The starting design was a 71-residue minibinder against an HTH arsR-type domain-containing protein.

Target sequence: MDVLTDMADDLKLLGDKTRLTILSLLKEREWCVCEFVDLFDISQPAVSQHLRKLKSKGIVKEQKKGQWVYYSLNIEDKPHIKAVLNLTPDSHTVLSFMNKVPTSVCCE

Starting binder: PEFVNVEGEEALHLTVKEFKKLADKIPDDYEVVLMRKKHHQDFGTMTIKEAKEFLKEYKIDLDDELYVYSN

In silico complex, binder last:
């Protein structure tokens, strides 16, 4: 796959508000899936599907800790994604716009 | 069990008990994404074989509700 095709495919994935929000939140720390479900007004399987698309393209990585799944950024080799995320608001600002804070303690 | 719509794809909604019966009819190496509705828990991507072992290992209740979709 050539560089422009790979970059274009990555940018198409970032062209979704939910996925871009997920990536912006991951800039600060890894997140448990239940925290994302609490945050968005979409179904649990829909949140899972967004994360799976990002994982499948290698933009995020999944880590299983017992029964819990955590996601973190996997963009060291993706300067085009780093550049976009440098322009998105920090996680504090994103959460403020959503007027929400995750309340789940799914990871304890 | 019933299907629910997820962005133009469907996830299967069923109990652990129903999943175990269904899983016996699916090839062990088929990959799924497995979620538990309780606590909004996502167990992640695994094969059918791994899913059966996972549910047993963590003693997930037979009455717990799952969402399952093909990877």

The binder laid its strands and loops across the target helix carrying Q44, P45, S48, Q49 and R52, with binder E9 forming a salt bridge to R52. Binder F43, F54 and Y58 gathered around the target's Q67 loop, and binder T45 made a backbone hydrogen bond to target K64. All structures and binding effects described here, however plausible, were computed and not measured.

Each variant was made from the working design, meaning the best one so far. Mutated positions always belong to the binder.

## Variant 1

Changing R to K at position 36, K to L at position 37 and F to Y at position 43 left predicted binding about the same. K36 lost arginine's hydrogen bonds to target Q44 and Q67, Y43 only grazed Q67, and L37 made no lasting contact. New contacts from binder E7 to target S43, P45 and A46 may have compensated.

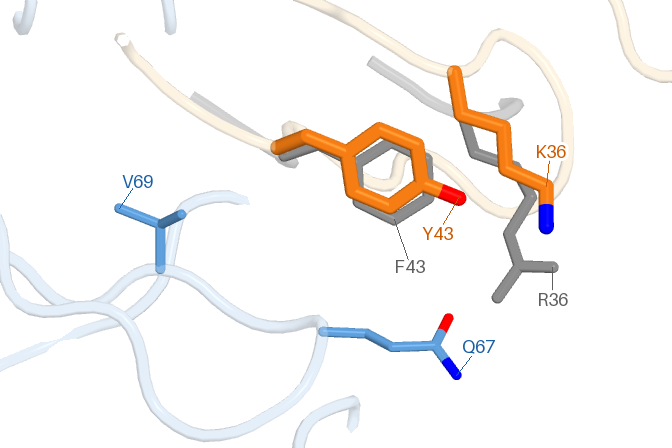
F to Y at position 43 and R to K at position 36 near target Q67 and V69, with old side chains gray, new ones orange and target residues blue. The close-ups each come from a single predicted structure, whose polar contacts are dashed; the discussion ignores those that don't recur across predictions.

## Variant 2

The predicted effect of V to F at position 33, D to L at position 42 and I to S at position 60 was negative. No reliable pose emerged. Binder D42 had touched target V33 and hydrogen-bonded to target S48. Leucine's side chain cannot make that bond, which is one possible cause.

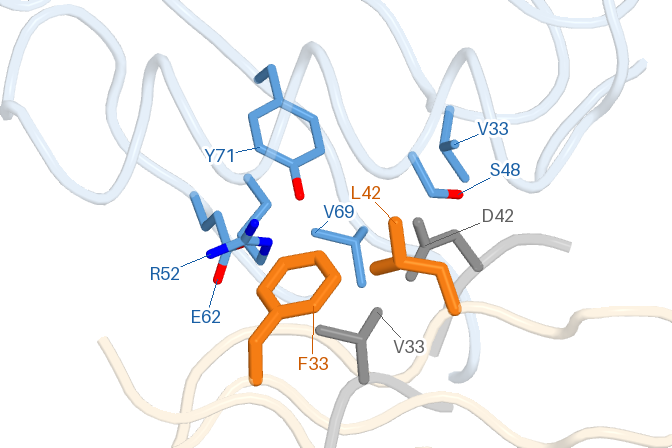
D to L at position 42 and V to F at position 33, with target V33, S48 and R52.

## Variant 3

Together, F to L at position 43 and F to Y at position 54 were expected to reduce affinity. Both phenylalanines had rested against target Q67. Removing one ring and adding a hydroxyl to the other may have disturbed that fit, though the complex could not be modelled with confidence.

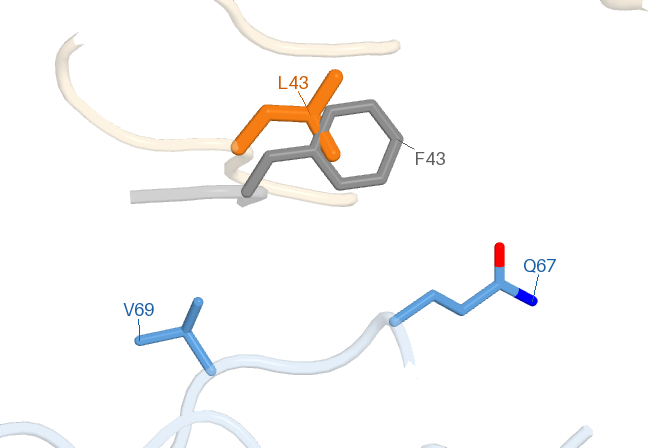
F to L at position 43 beside target Q67 and V69.

## Variant 4

E to K at position 2, V to I at position 6 and H to N at position 39 were predicted to be tolerated, without benefit. Position 2 lay off the interface, and N39 only brushed target Q44. I6 kept target P45 but gave up A46 and Q49. Binder E7 picked up target S43, P45 and A46, perhaps offsetting losses here and elsewhere.

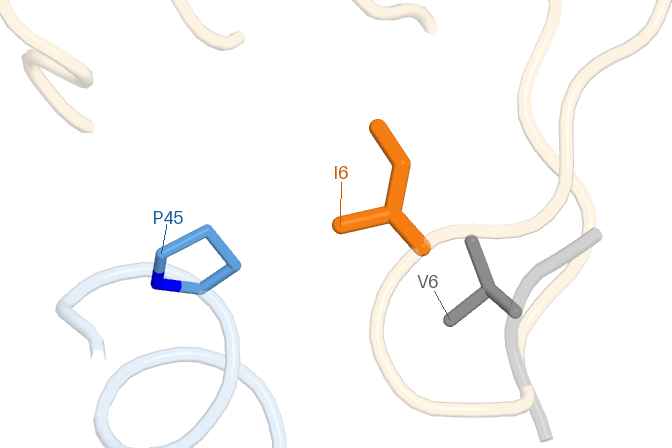
V to I at position 6 near target P45, with the old binder overlaid on the new pose.

## Variant 5

Predicted binding was weaker with H to Y at position 40 and Y to S at position 67. H40 had touched target C34 and V37 and hydrogen-bonded to D38, while Y67 had covered target Q44 and P45. Serine is probably too small to replace that ring, but there was no dependable pose to check.

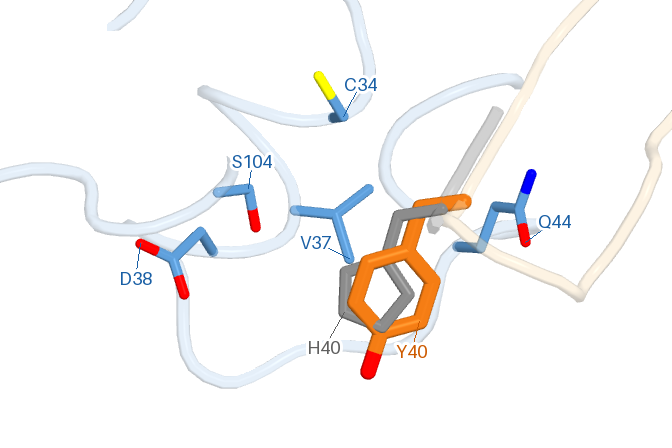
H to Y at position 40 near target C34, V37 and D38.

## Variant 6

H to N at position 39 with H to W at position 40 was expected to enhance affinity, and this became the working design. In place of histidine's contacts with target C34, V37 and D38, W40 lay against Q44 and P45 and made a backbone hydrogen bond to Q44. Binder R36 and Q41 lost their backbone bonds to that residue, while E7 gained target S43, P45 and A46.

N39 and the same E7 contacts had appeared in variant 4 without benefit, so the broad indole ring seemed the likelier contributor, although it was never tested alone.

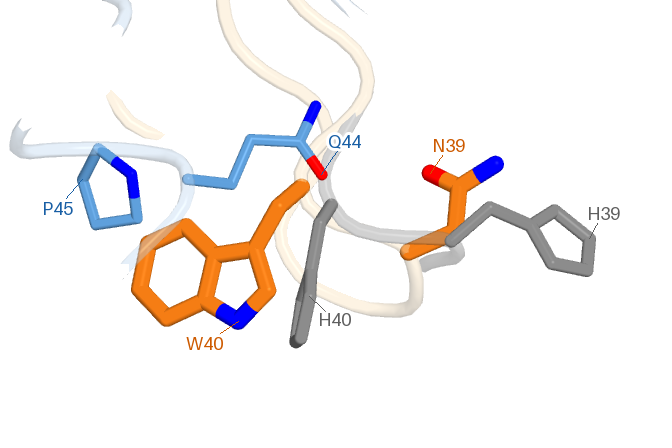
H to W at position 40 and H to N at position 39 near target Q44 and P45, with the old binder overlaid on the new pose.

## Variant 7

The predicted effect of V to I at position 6, K to Y at position 25 and V to A at position 33 was positive, and all three were carried forward. I6 still touched target P45, and Y25 stayed off the interface. A33 drew back from target R52 as binder Y69 settled against it. Binder E31 gained a salt bridge to target K55, and T45 gained packing against target E62. The smaller alanine may have let the sheet sit differently, but no mutation was isolated.

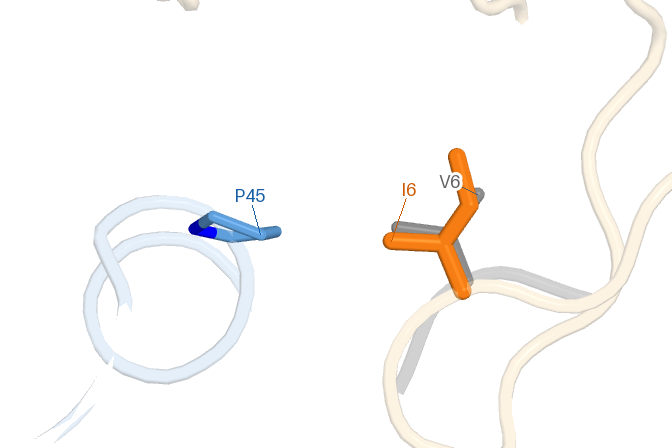
V to I at position 6 beside target P45.

## Variant 8

E to Y at position 9, R to A at position 36 and W to G at position 40 were predicted to be severely damaging. The binder could not be placed reliably. The mutations removed the charge paired with target R52, a hydrogen-bond donor to Q67 and the ring against Q44 and P45, and any of these could have mattered.

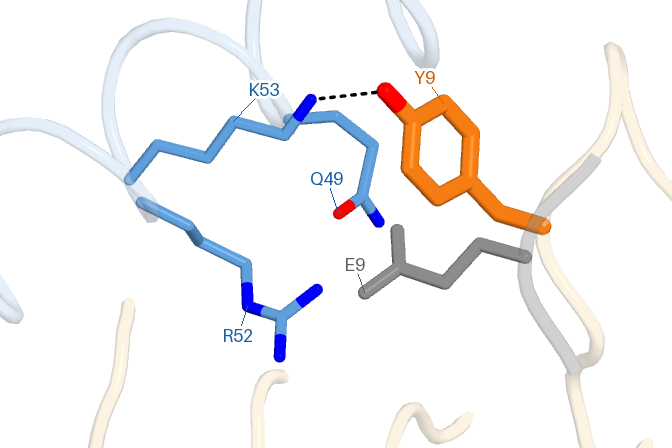
E to Y at position 9 near target Q49, R52 and K53.

## Variant 9

With E to N at position 7, E to D at position 9 and Y to F at position 58, predicted binding was weaker. D9 and F58 kept their predecessors' contacts, but the shorter, neutral N7 lost target S43 and P45. Reduced reach may have contributed. The salt bridge from binder E31 to target K55 also disappeared.

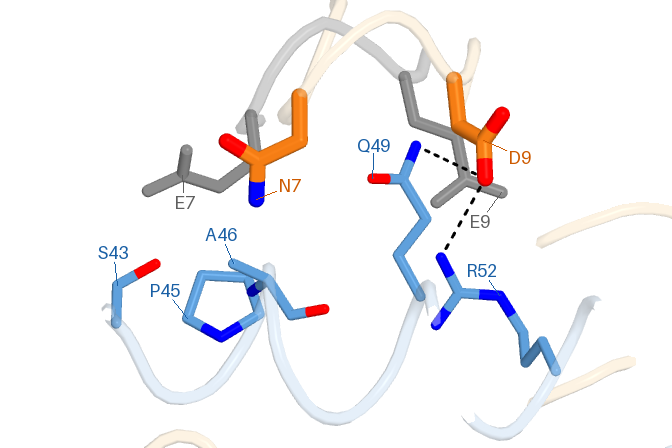
E to N at position 7 and E to D at position 9, with target S43, P45, Q49 and R52.

## Variant 10

H to L at position 13, M to Q at position 46 and S to D at position 70 had an essentially neutral predicted effect. Only Q46 met the target, lying against K64, which methionine had merely grazed. That gain may have balanced the contacts with target K55 lost by binder E31 and T45.

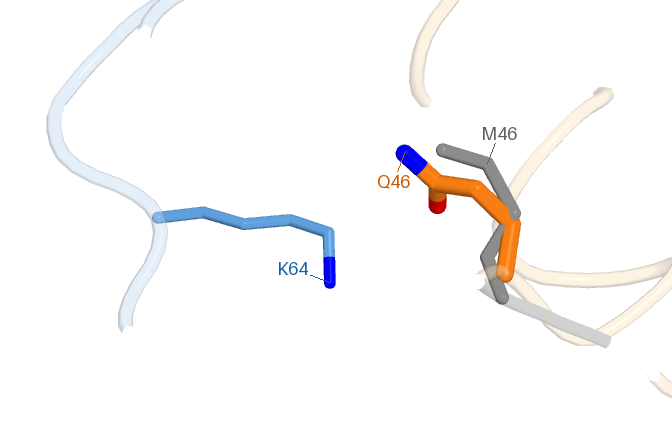
M to Q at position 46 beside target K64.

## Variant 11

E to L at position 7, E to D at position 9 and T to N at position 45 were expected to reduce affinity sharply. No trustworthy pose was found. Leucine could not replace E7's side-chain hydrogen bonding. T45 had bonded to target K55, E62 and K64, and asparagine, which favors strands less than threonine does, may have unsettled that network.

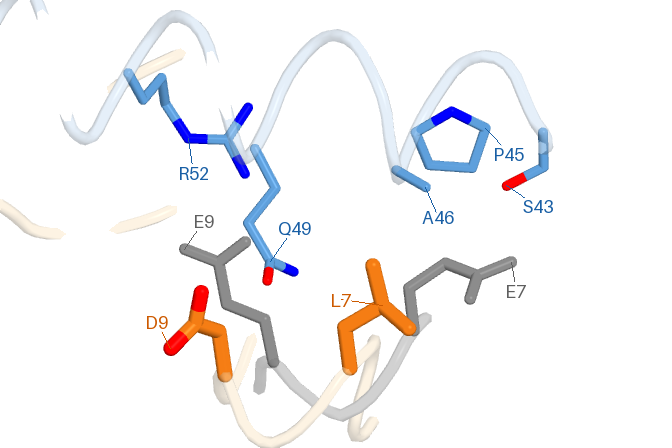
E to L at position 7 and E to D at position 9 near target S43, Q49 and R52, with the variant overlaid on the earlier pose.

## Variant 12

The predicted effect was negative for E to D at position 9, F to L at position 54, Y to F at position 58 and I to V at position 60. D9 and F58 again held their contacts, but neither L54 nor V60 reached target Q67, and binder E31 lost its salt bridge. Thinner packing around Q67 was a plausible cause, although D9 and F58, shared with variant 9, could not be ruled out.

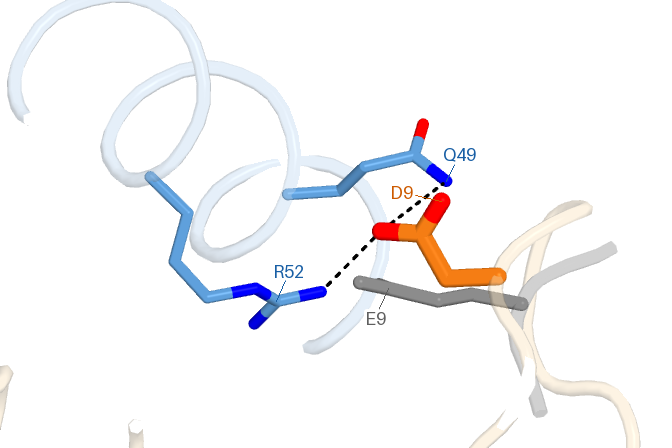
E to D at position 9 beside target Q49 and R52.

## Variant 13

Predicted binding hardly moved with M to Q at position 46 and D to E at position 64. Binder E64 stayed clear of the target. As in variant 10, Q46 met target K64 while contacts with target K55 fell away, apparently an even trade.

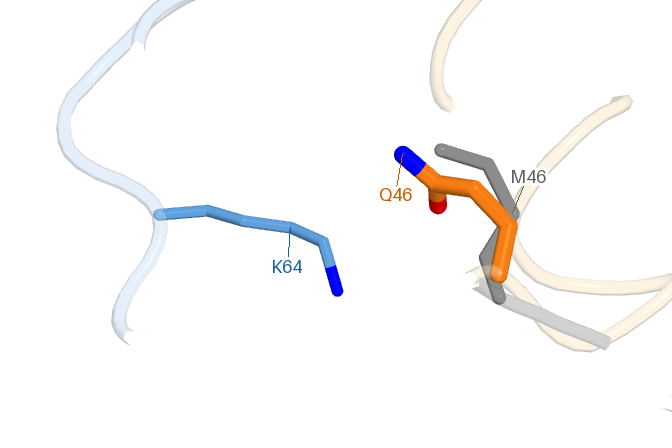
M to Q at position 46 next to target K64.

## Variant 14

Pairing E to L at position 7 with I to H at position 60 was predicted to be highly damaging. L7 kept the packing and the backbone bond to target Q49 but lost the hydrogen bond to S43. H60 made no stable contact. Binder I6 and M35 also left target P45, and F54 left target Q67, suggesting that both patches had loosened.

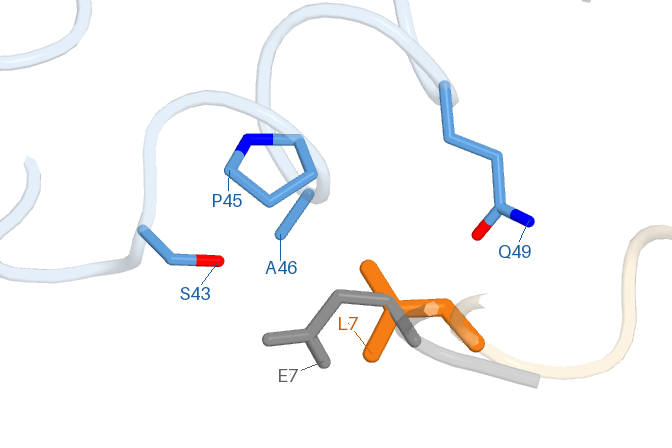
E to L at position 7 among target S43, P45, A46 and Q49.

## Variant 15

Q to M at position 41, F to Y at position 54 and E to K at position 57 were expected to reduce affinity. M41 lay against target Q67 and W68 but lacked glutamine's hydrogen bond to the Q67 backbone. Y54 gained a bond to that backbone, and K57 stayed off the interface. With one bond exchanged for another, the contacts did not clearly explain the decline.

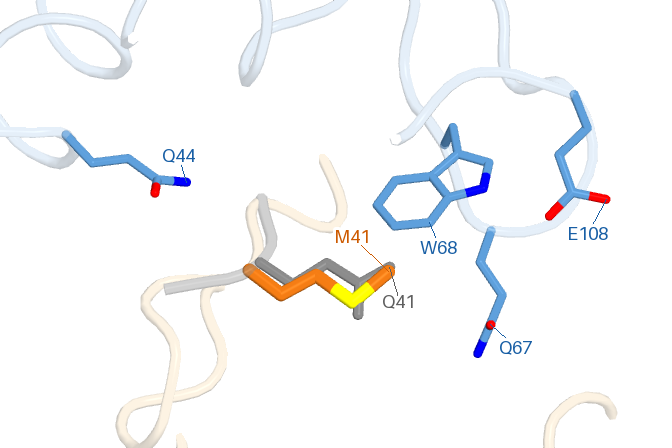
Q to M at position 41 near target Q44, Q67 and W68.

## Variant 16

E to R at position 2, N to D at position 5, I to F at position 60 and D to E at position 64 were predicted to be advantageous, and all entered the working design. None of the new residues touched the target consistently, so the contacts offered no explanation. An effect on the binder's own packing or surface charge was possible.

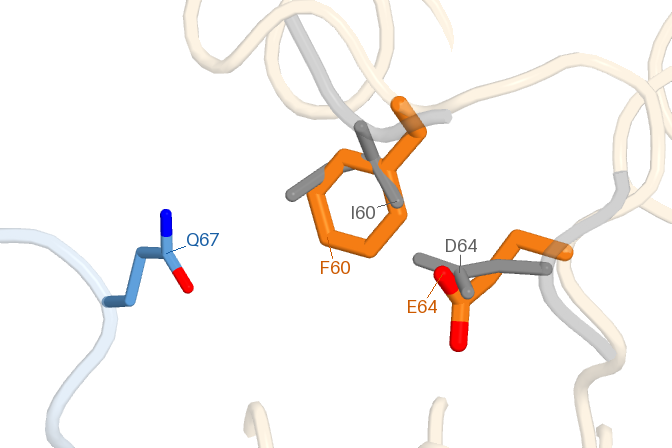
I to F at position 60 and D to E at position 64, with target Q67.

## Variant 17

Predicted binding was far weaker after D to N at position 42 and F to I at position 43. The pose was too uncertain to interpret. D42 had bonded to target S48 and F43 had leaned on target Q67, so losing the charge, the flat ring or both may have been responsible, in line with variants 2 and 3.

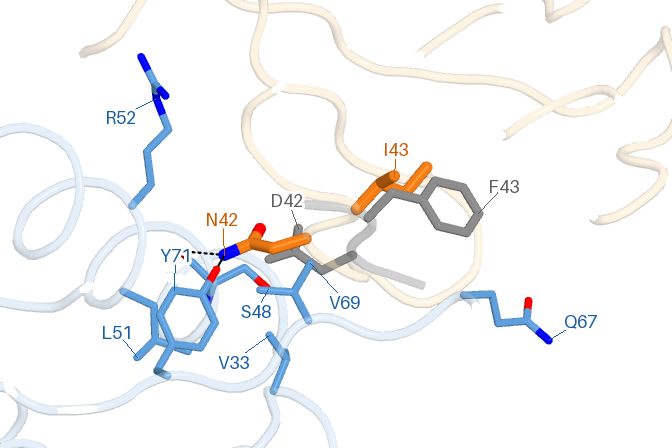
D to N at position 42 and F to I at position 43 near target V33, S48 and Q67.

## Variant 18

E to Q at position 7, E to D at position 31, Y to S at position 58 and Y to W at position 69 had a strongly negative predicted effect. Q7 lost the bond to target S43, the shorter D31 no longer reached target K55, and S58 gave up most of the packing against target G66 and Q67. W69 stayed on target R52. Several losses probably added up.

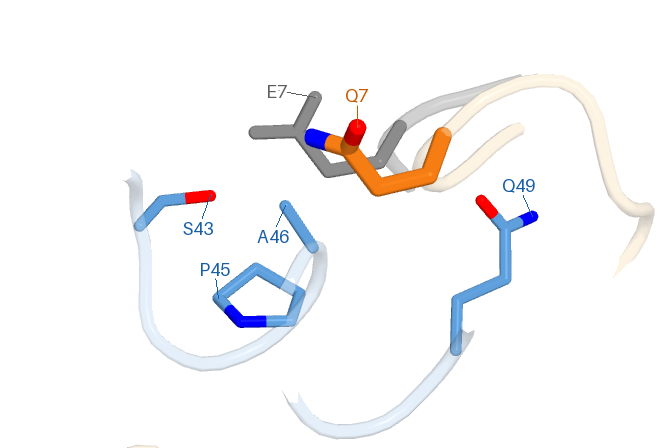
E to Q at position 7 among target S43, P45, A46 and Q49.

## Variant 19

E to T at position 7, Q to M at position 41 and F to Y at position 43 were expected to reduce affinity greatly. Packing largely survived, and T7 hydrogen-bonded to target Q49. However, the bond to target S43 vanished, as did those from binder positions 41 and 36 to target Q67, suggesting that packing could not make up for these polar links.

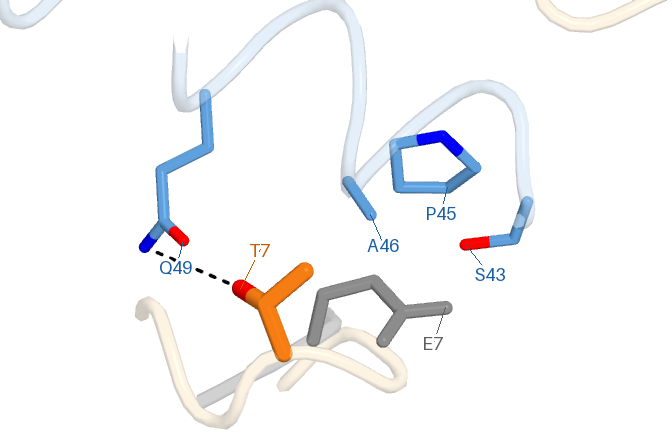
E to T at position 7 near target S43, P45, A46 and Q49.

## What the target wants

The best design was variant 16, which also carried the mutations of variants 6 and 7. Its predicted binding was far stronger than that of the start, and its interface was modelled with confidence.

Final binder: PRFVDIEGEEALHLTVKEFKKLADYIPDDYEVALMRKKNWQDFGTMTIKEAKEFLKEYKFDLDEELYVYSN

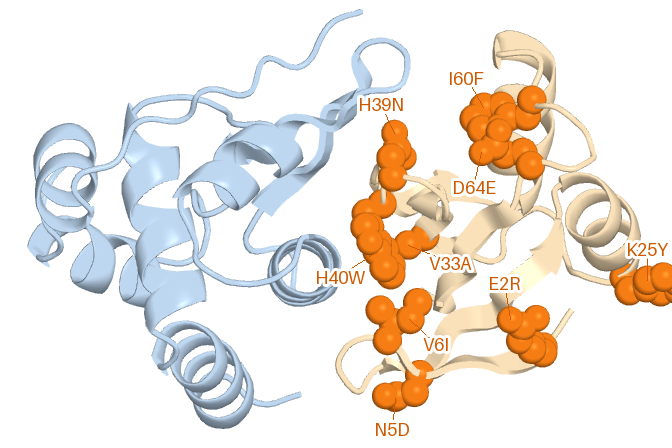
The final complex, with the target pale blue, the binder pale orange and side chains that differ from the start as orange spheres.

Because mutations always came in groups, the preferences at single positions are inferences. Along the target's stretch from S43 to R52, the predictions favored glutamate at binder position 7 to reach S43, glutamate at 9 for Q49 and R52, and aspartate at 42 for S48. They also favored nonpolar cover for target P45 from binder W40 and I6, and a small residue at 33 with Y69 against target R52.

Around target Q67, they favored aromatic rings at binder positions 43, 54 and 58, with hydrogen bonds from Q41 and R36. Binder T45 tied the sheet to target E62 and K64. Binder E31 added a salt bridge to target K55, though some variants lost it at no net predicted cost.

The main things to avoid were replacing binder E7, E9, Q41 or D42, even with similar residues, and stripping rings from around target Q67. Every variant that did so had weaker predicted binding.